Biochemist: What is the target, and where does the binder sit?

Structural biologist: It is an Erysipelotrichaceae protein with a ribosomal protein L7Ae/L30e/S12e/Gadd45 domain. The site is mostly helical, with hydrophobic side chains among polar and positively charged ones.

Biochemist: The target sequence is MPADQILSLAQLCIKTGRYAKGDALLPSIQKEQARCVLVSDGCGANRAKKIQDKCAFYHIALIKLPAWQFDAISSKVNGAVAILDPGFASGIIKAALRKQNDPEIELFNLPELTNPKTSQ

Our 68-residue starting minibinder is DVASEMEEILELIFDAIEKRDADSARRYIDAFEYSLETNRHEFDEEEYIEYSEIHEVIKRYFEEHFAQ

Predicted complex (target, then binder):
């Protein structure tokens, strides 16, 4: 079975407790604690739009996944989850960027979309 | 097969971290790297890159949060 870096890192991050879901999700974006957000294409449209708008405002990376992929992450989360750990988020973002031409995955606010690496 | 072995080791890592069992987590993280490198030719390029990056993130997390 091939590796799924987004799935594996999200699963472990949730096991470490460094995630936000449900009513805690939007506050985690607003307080700039979220380092990236995963949203299922099965998430309710109103909820998904609120999350997407908040991520855009606070410049938080957002990755929209097909429901079959999102549902494999954890039974603890439904529809959307914020990843609060910078290391896990960085690894998830790297994997998402390698899939930027995949029509089933949508990417928003990812840092590699602007210019070549010029900082640090 | 090799992919099944890697996934089994990941589950052991996940369980050890969840239990905060640092000694087991260290051993399983090292075993993951060993298996990845000794079976390098069993992975296609994408599989190897993804397992390598998974390992890198897990190792960094372990070092940051289980250091005494």

How do they meet?

Structural biologist: The binder's first and third helices cover target Leu9, Leu12 and Phe88, with Gln5, Lys15, Thr16 and Arg98 around them. All structures here are computed, and every effect on binding is predicted from those models rather than measured.

Biochemist: Each candidate edits the binder and faces the best design so far, the baseline. What about E47R with E53S?

Structural biologist: The modelled interaction gets much weaker. In the third helix, Arg47 trades contact with target Pro2 for a hydrogen bond to the Ala3 backbone. Short, neutral Ser53 loses glutamate's hydrogen bond to target Gln5 and salt bridge to Arg98, plausibly the greater cost.

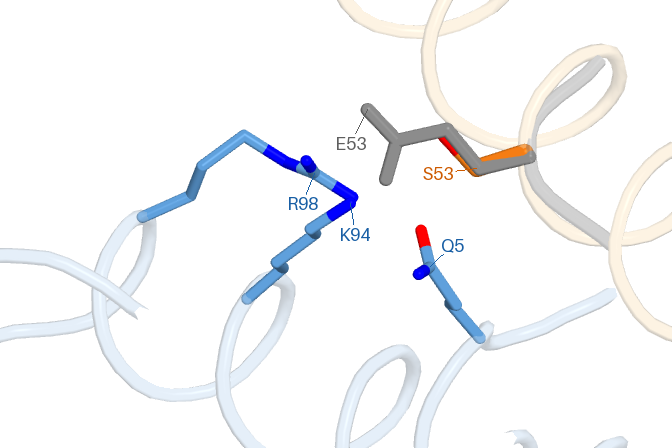
E53S beside target Gln5, Lys94 and Arg98, with the old side chain gray, the new one orange and target residues blue. These views use one predicted model apiece and draw its polar contacts as dashes; the description keeps to bonds found in a majority of the models.

Biochemist: And V57A with Y61W, further along that helix?

Structural biologist: The calculation strongly disfavors them and finds no reliable binding arrangement. Val57 normally rests against target Leu9 and Phe88, and Tyr61 against Thr16 and Phe88. Alanine may leave a gap, or tryptophan may fit poorly.

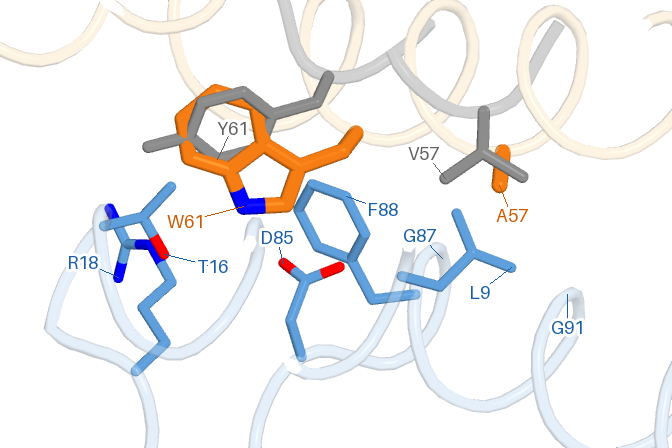
V57A and Y61W near target Leu9, Thr16 and Phe88.

Biochemist: What do F14M, A31L and Y51F do together?

Structural biologist: They are predicted to weaken binding. In the first helix, Met14 keeps phenylalanine's contacts with target Leu12 and Lys15 but loses Ser8. Phe51 shifts from target Ala3 to Met1 and Pro2, while position 31 stays off the interface. New polar contacts also form nearby, so the cause is unclear.

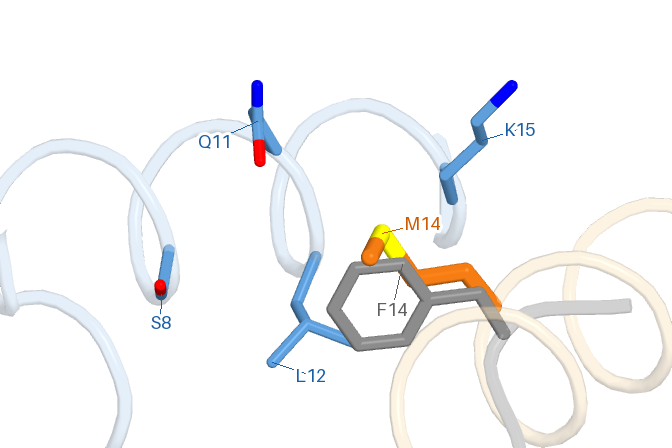
F14M with target Ser8, Gln11, Leu12 and Lys15.

Biochemist: How about I49M, E50D and E53R?

Structural biologist: That set is predicted to be very harmful, leaving the binder's placement uncertain. Originally, Ile49 only grazes the target and Glu50 lies against its Gln5. Arg53 puts a positive charge where glutamate pairs with target Arg98, so repulsion is a reasonable suspect.

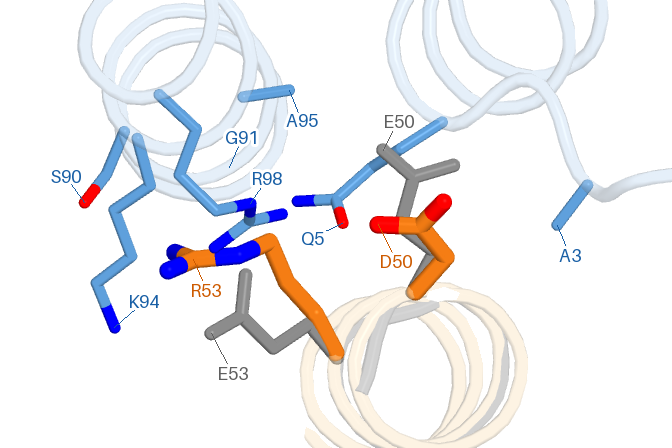
E50D and E53R, overlaid on the earlier design's pose, near target Gln5 and Arg98.

Biochemist: Take F14E, E50D and Y61A.

Structural biologist: Predicted binding weakens sharply, and no convincing complex emerges. Glu14 brings a charge to the position covering target Leu12, Ala61 removes the ring against Phe88, and Asp50 shortens the reach toward Gln5. Any could contribute.

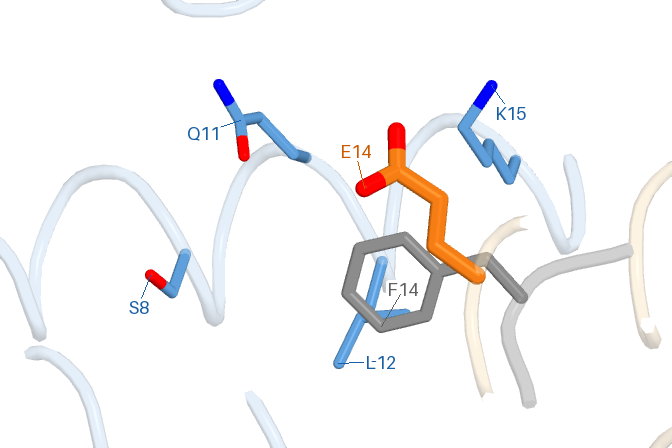
F14E facing target Ser8, Leu12 and Lys15.

Biochemist: What happens with S4R and F14M?

Structural biologist: The modelled interaction gets stronger, making this the baseline. Position 4 has no lasting target contact before or after. Flexible Met14 exchanges target Ser8 for Gln11 while keeping Leu12 and Lys15. Binder Ile17 moves from Leu12 to Thr16, Glu18 gains a salt bridge to target Lys76, and Arg20 hydrogen-bonds to the Thr16 backbone. Those neighboring changes also accompany the earlier, disfavored Met14 candidate, so they cannot be the whole explanation.

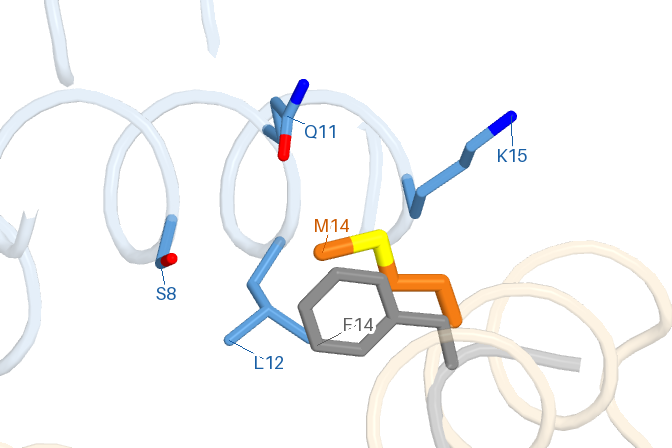
F14M alongside target Gln11, Leu12 and Lys15.

Biochemist: And two histidines, E50H and Y61H?

Structural biologist: They are disfavored by the calculation. His50 adds hydrogen bonds to target Gln5, and His61 adds one to Asp85 while still touching Thr16 and Phe88. However, binder Tyr51, Ile54 and Ile58 lose contact with Pro2, Gln5 and Leu12, respectively. The new bonds may not repay the looser packing.

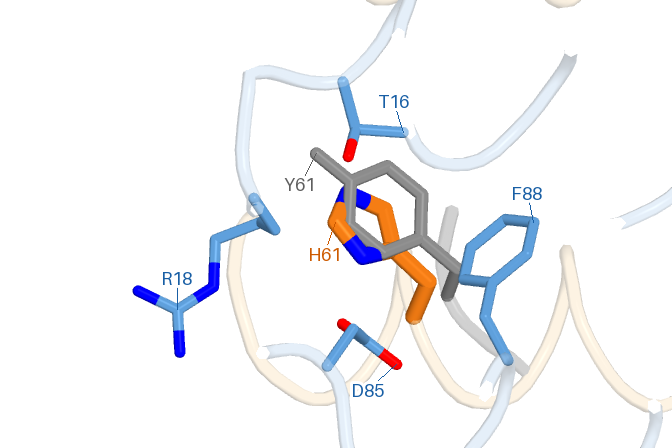
Y61H near target Thr16, Asp85 and Phe88.

Biochemist: What of E7W with E18D, in the first helix?

Structural biologist: They are predicted to weaken binding greatly, with no dependable docking. Glu7 only brushes target Pro2, whereas Glu18 forms salt bridges with Lys15 and Lys76. Aspartate may be too short to reach both, or bulky Trp7 may intrude.

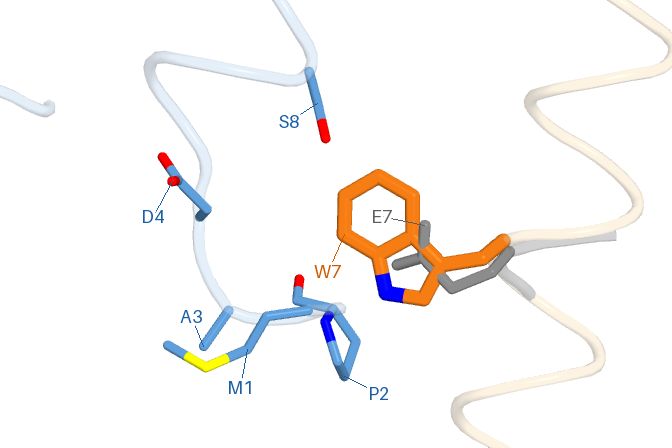
E7W, superimposed on the earlier design's pose, near target Met1, Pro2 and Asp4.

Biochemist: Consider Y51N and I54L.

Structural biologist: Modelled binding is far weaker, and the binder finds no clear position. In the baseline, Tyr51 touches target Pro2, and Ile54 fits against Gln5 and Leu9. Asparagine gives up the ring, and leucine branches differently, so either could spoil the fit.

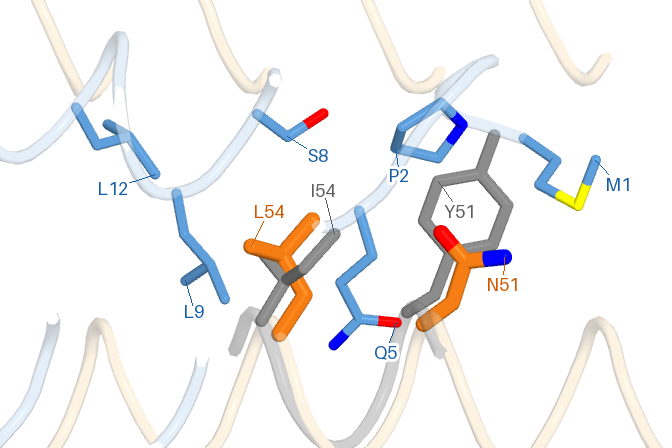
Y51N and I54L near target Pro2, Gln5 and Leu9.

Biochemist: What about A3V and I17V?

Structural biologist: The calculation favors them, and both join the baseline. Val3 reaches target Met1, where alanine has no steady contact. Val17 keeps target Lys15 and Thr16 and adds Leu12, while binder Met14 regains Ser8. A slightly smaller branched side chain may let the helix settle better, though Val3 could also account for the gain.

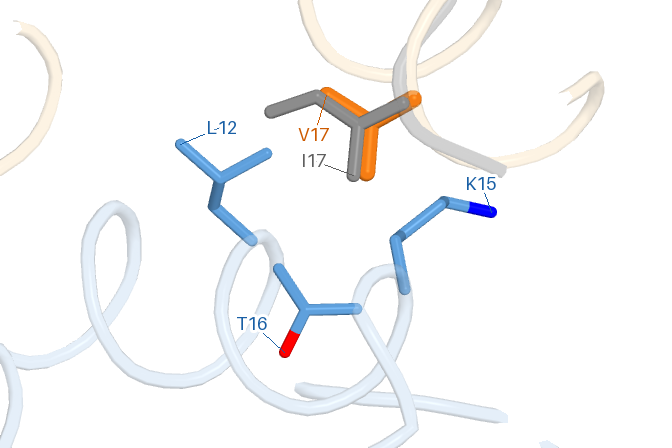
I17V against target Leu12, Lys15 and Thr16.

Biochemist: How do Y51I and Y61N fare?

Structural biologist: They are predicted to be very harmful, yielding no trustworthy model of the complex. Tyr51 now touches target Ala3, and Tyr61 covers Thr16 and Phe88. Losing both rings probably removes too much packing surface.

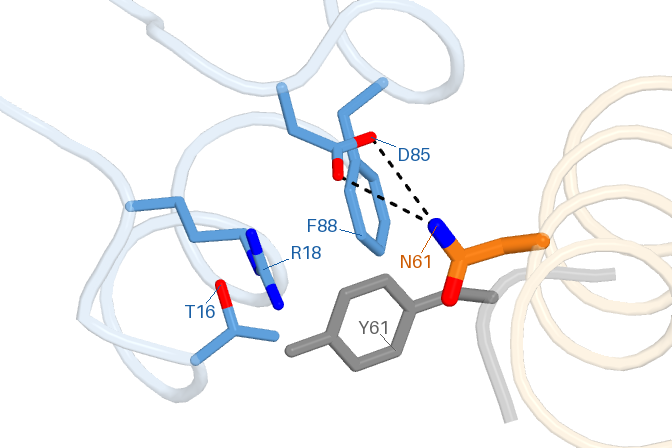
Y61N beside target Thr16 and Phe88.

Biochemist: And V17A with E46Y?

Structural biologist: The modelled interaction weakens greatly. Ala17 loses target Leu12 and scarcely reaches Lys15 and Thr16, and binder Arg20 loses its hydrogen bond to the Lys15 backbone. Position 46 has no steady contact either way, which suggests that alanine is too small at 17.

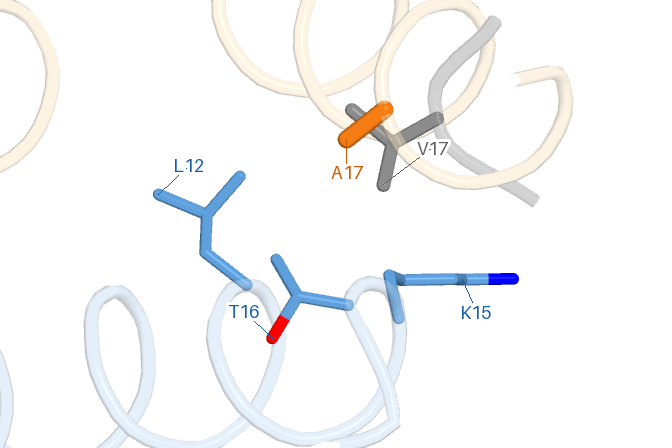
V17A near target Leu12, Lys15 and Thr16.

Biochemist: Suppose we combine E46D, E50D and I54V.

Structural biologist: The calculation strongly disfavors that. Asp46 stays off the target, and Val54 retains contact with its Gln5 and Leu9. Asp50 gains a salt bridge to Arg98 but leaves Ala3 and Gln5, and binder Glu53 loses its Gln5 hydrogen bond. Keeping Gln5 engaged may matter more than another charge pair.

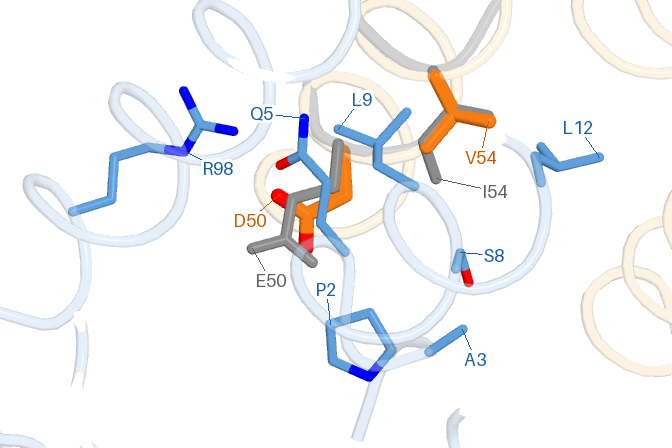
E50D and I54V with target Gln5, Leu9 and Arg98.

Biochemist: What follows from R20K and Y51F?

Structural biologist: They are predicted to weaken binding. In the loop after the first helix, Arg20 touches target Thr16 and hydrogen-bonds to the Lys15 backbone; Lys20 does neither. Arginine's reach and hydrogen-bonding groups may matter beyond charge. Phe51 still touches target Ala3, but it appears in two disfavored candidates and could share the blame.

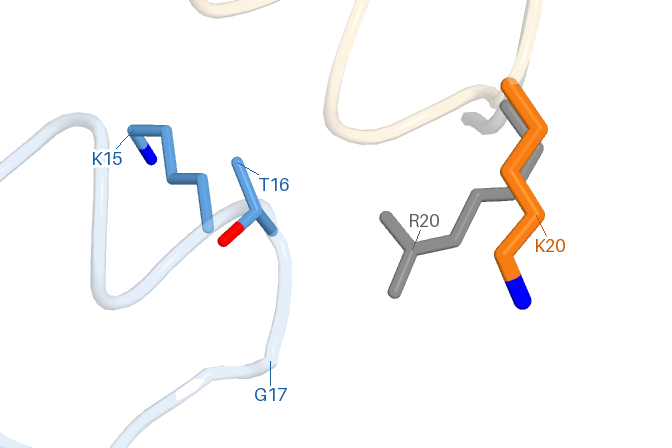
R20K near target Lys15, Thr16 and Gly17.

Biochemist: And M14K with E53Y?

Structural biologist: Predicted binding falls steeply, with no credible bound arrangement. Lys14 puts a positive charge where methionine meets target Leu12 and the like-charged Lys15. Tyr53 cannot replace glutamate's salt bridge to Arg98. Both are plausible causes.

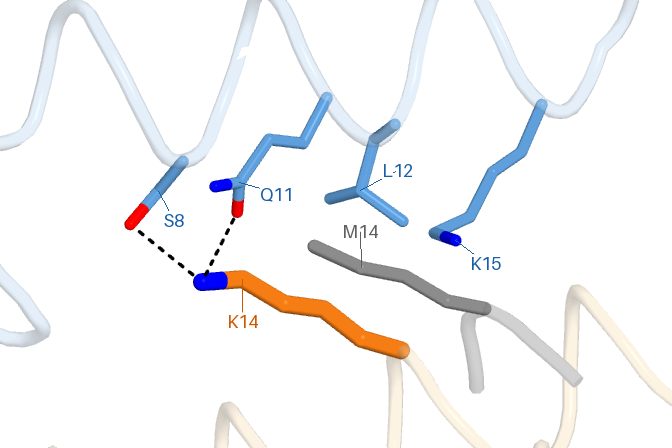
M14K among target Ser8, Gln11, Leu12 and Lys15.

Biochemist: How about E18Y and E47V?

Structural biologist: The modelled interaction gets weaker. Val47 gains contact with target Pro2. Tyr18 still lies against Lys15 but forfeits the salt bridges to Lys15 and Lys76, which suggests that these target lysines prefer an acidic partner.

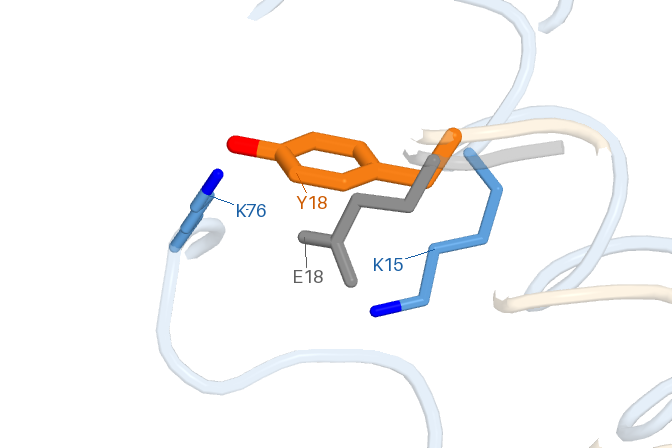
E18Y beside target Lys15 and Lys76.

Biochemist: What do D1S, I49L and I58A do?

Structural biologist: They are predicted to strengthen binding, and all three enter the baseline. Position 1 stays off the target. Leu49 settles against target Arg98, which isoleucine only skims, perhaps using that side chain's nonpolar stem. Ala58 largely gives up Leu12, so that contact seems dispensable here, although no edit can be credited alone.

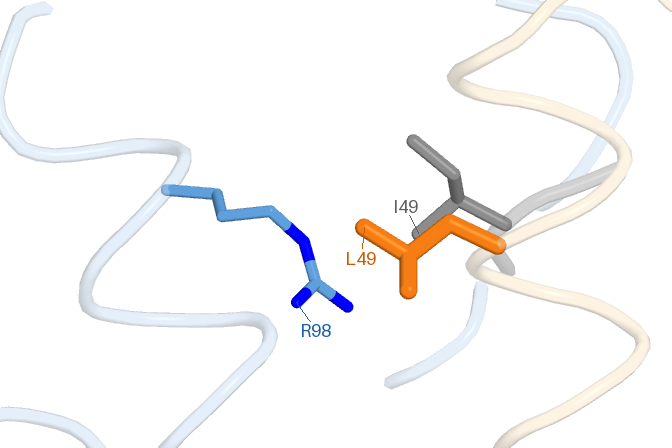
I49L next to target Arg98.

Biochemist: And E33K with F43L?

Structural biologist: They are predicted to be harmless but bring no real gain, so the baseline stands. Neither position, in the second helix and the following loop, contacts the target steadily before or after. Binder Glu50 loses target Ala3 without apparent cost.

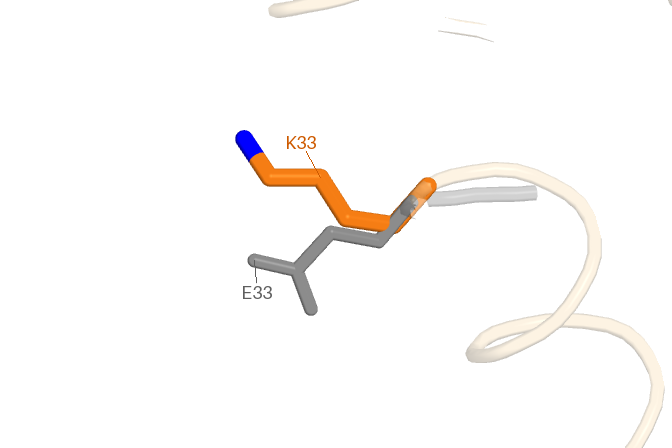
E33K, with no target residue close enough to draw.

Biochemist: Which design comes out best overall?

Structural biologist: The one carrying D1S, A3V, S4R, F14M, I17V, I49L and I58A. Its predicted binding is much stronger than the starting design's, and its interface is modelled with confidence.

Its sequence is SVVREMEEILELIMDAVEKRDADSARRYIDAFEYSLETNRHEFDEEEYLEYSEIHEVAKRYFEEHFAQ

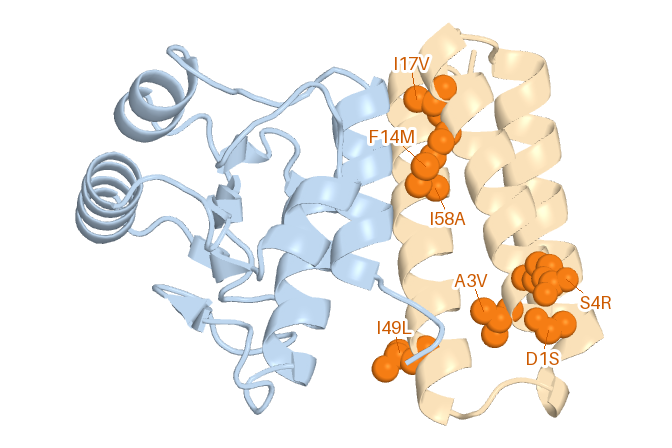
The final complex, with the target pale blue, the binder pale orange and side chains that differ from the start as orange spheres.

Biochemist: So what does this target want from a binder?

Structural biologist: The predictions favor a hydrophobic middle with well-matched polar edges, though the grouped edits make each position's role an inference. On the binder's first helix, Met14 and Val17 cover target Leu12 and Lys15. On the third, Ile54 and Val57 cover Leu9, Tyr61 meets Thr16 and Phe88, Tyr51 touches Ala3, and Leu49 rests on Arg98.

At the edges, they favor long acidic side chains: binder Glu18 for target Lys15 and Lys76, Glu53 for Gln5 and Arg98, and Glu50 against Gln5. Binder Arg20 suits the backbone of target Lys15 and Thr16. Binder Glu64 remains near the like-charged target Asp85, an untested point.

The calculations disfavor candidates that put a charge at binder position 14, shorten the acids at 18 or 50, remove the acid at 18 or 53, shrink 17 or 57 to alanine, or replace either interface tyrosine. Extra hydrogen bonds or salt bridges appear to be a poor trade when they displace existing packing.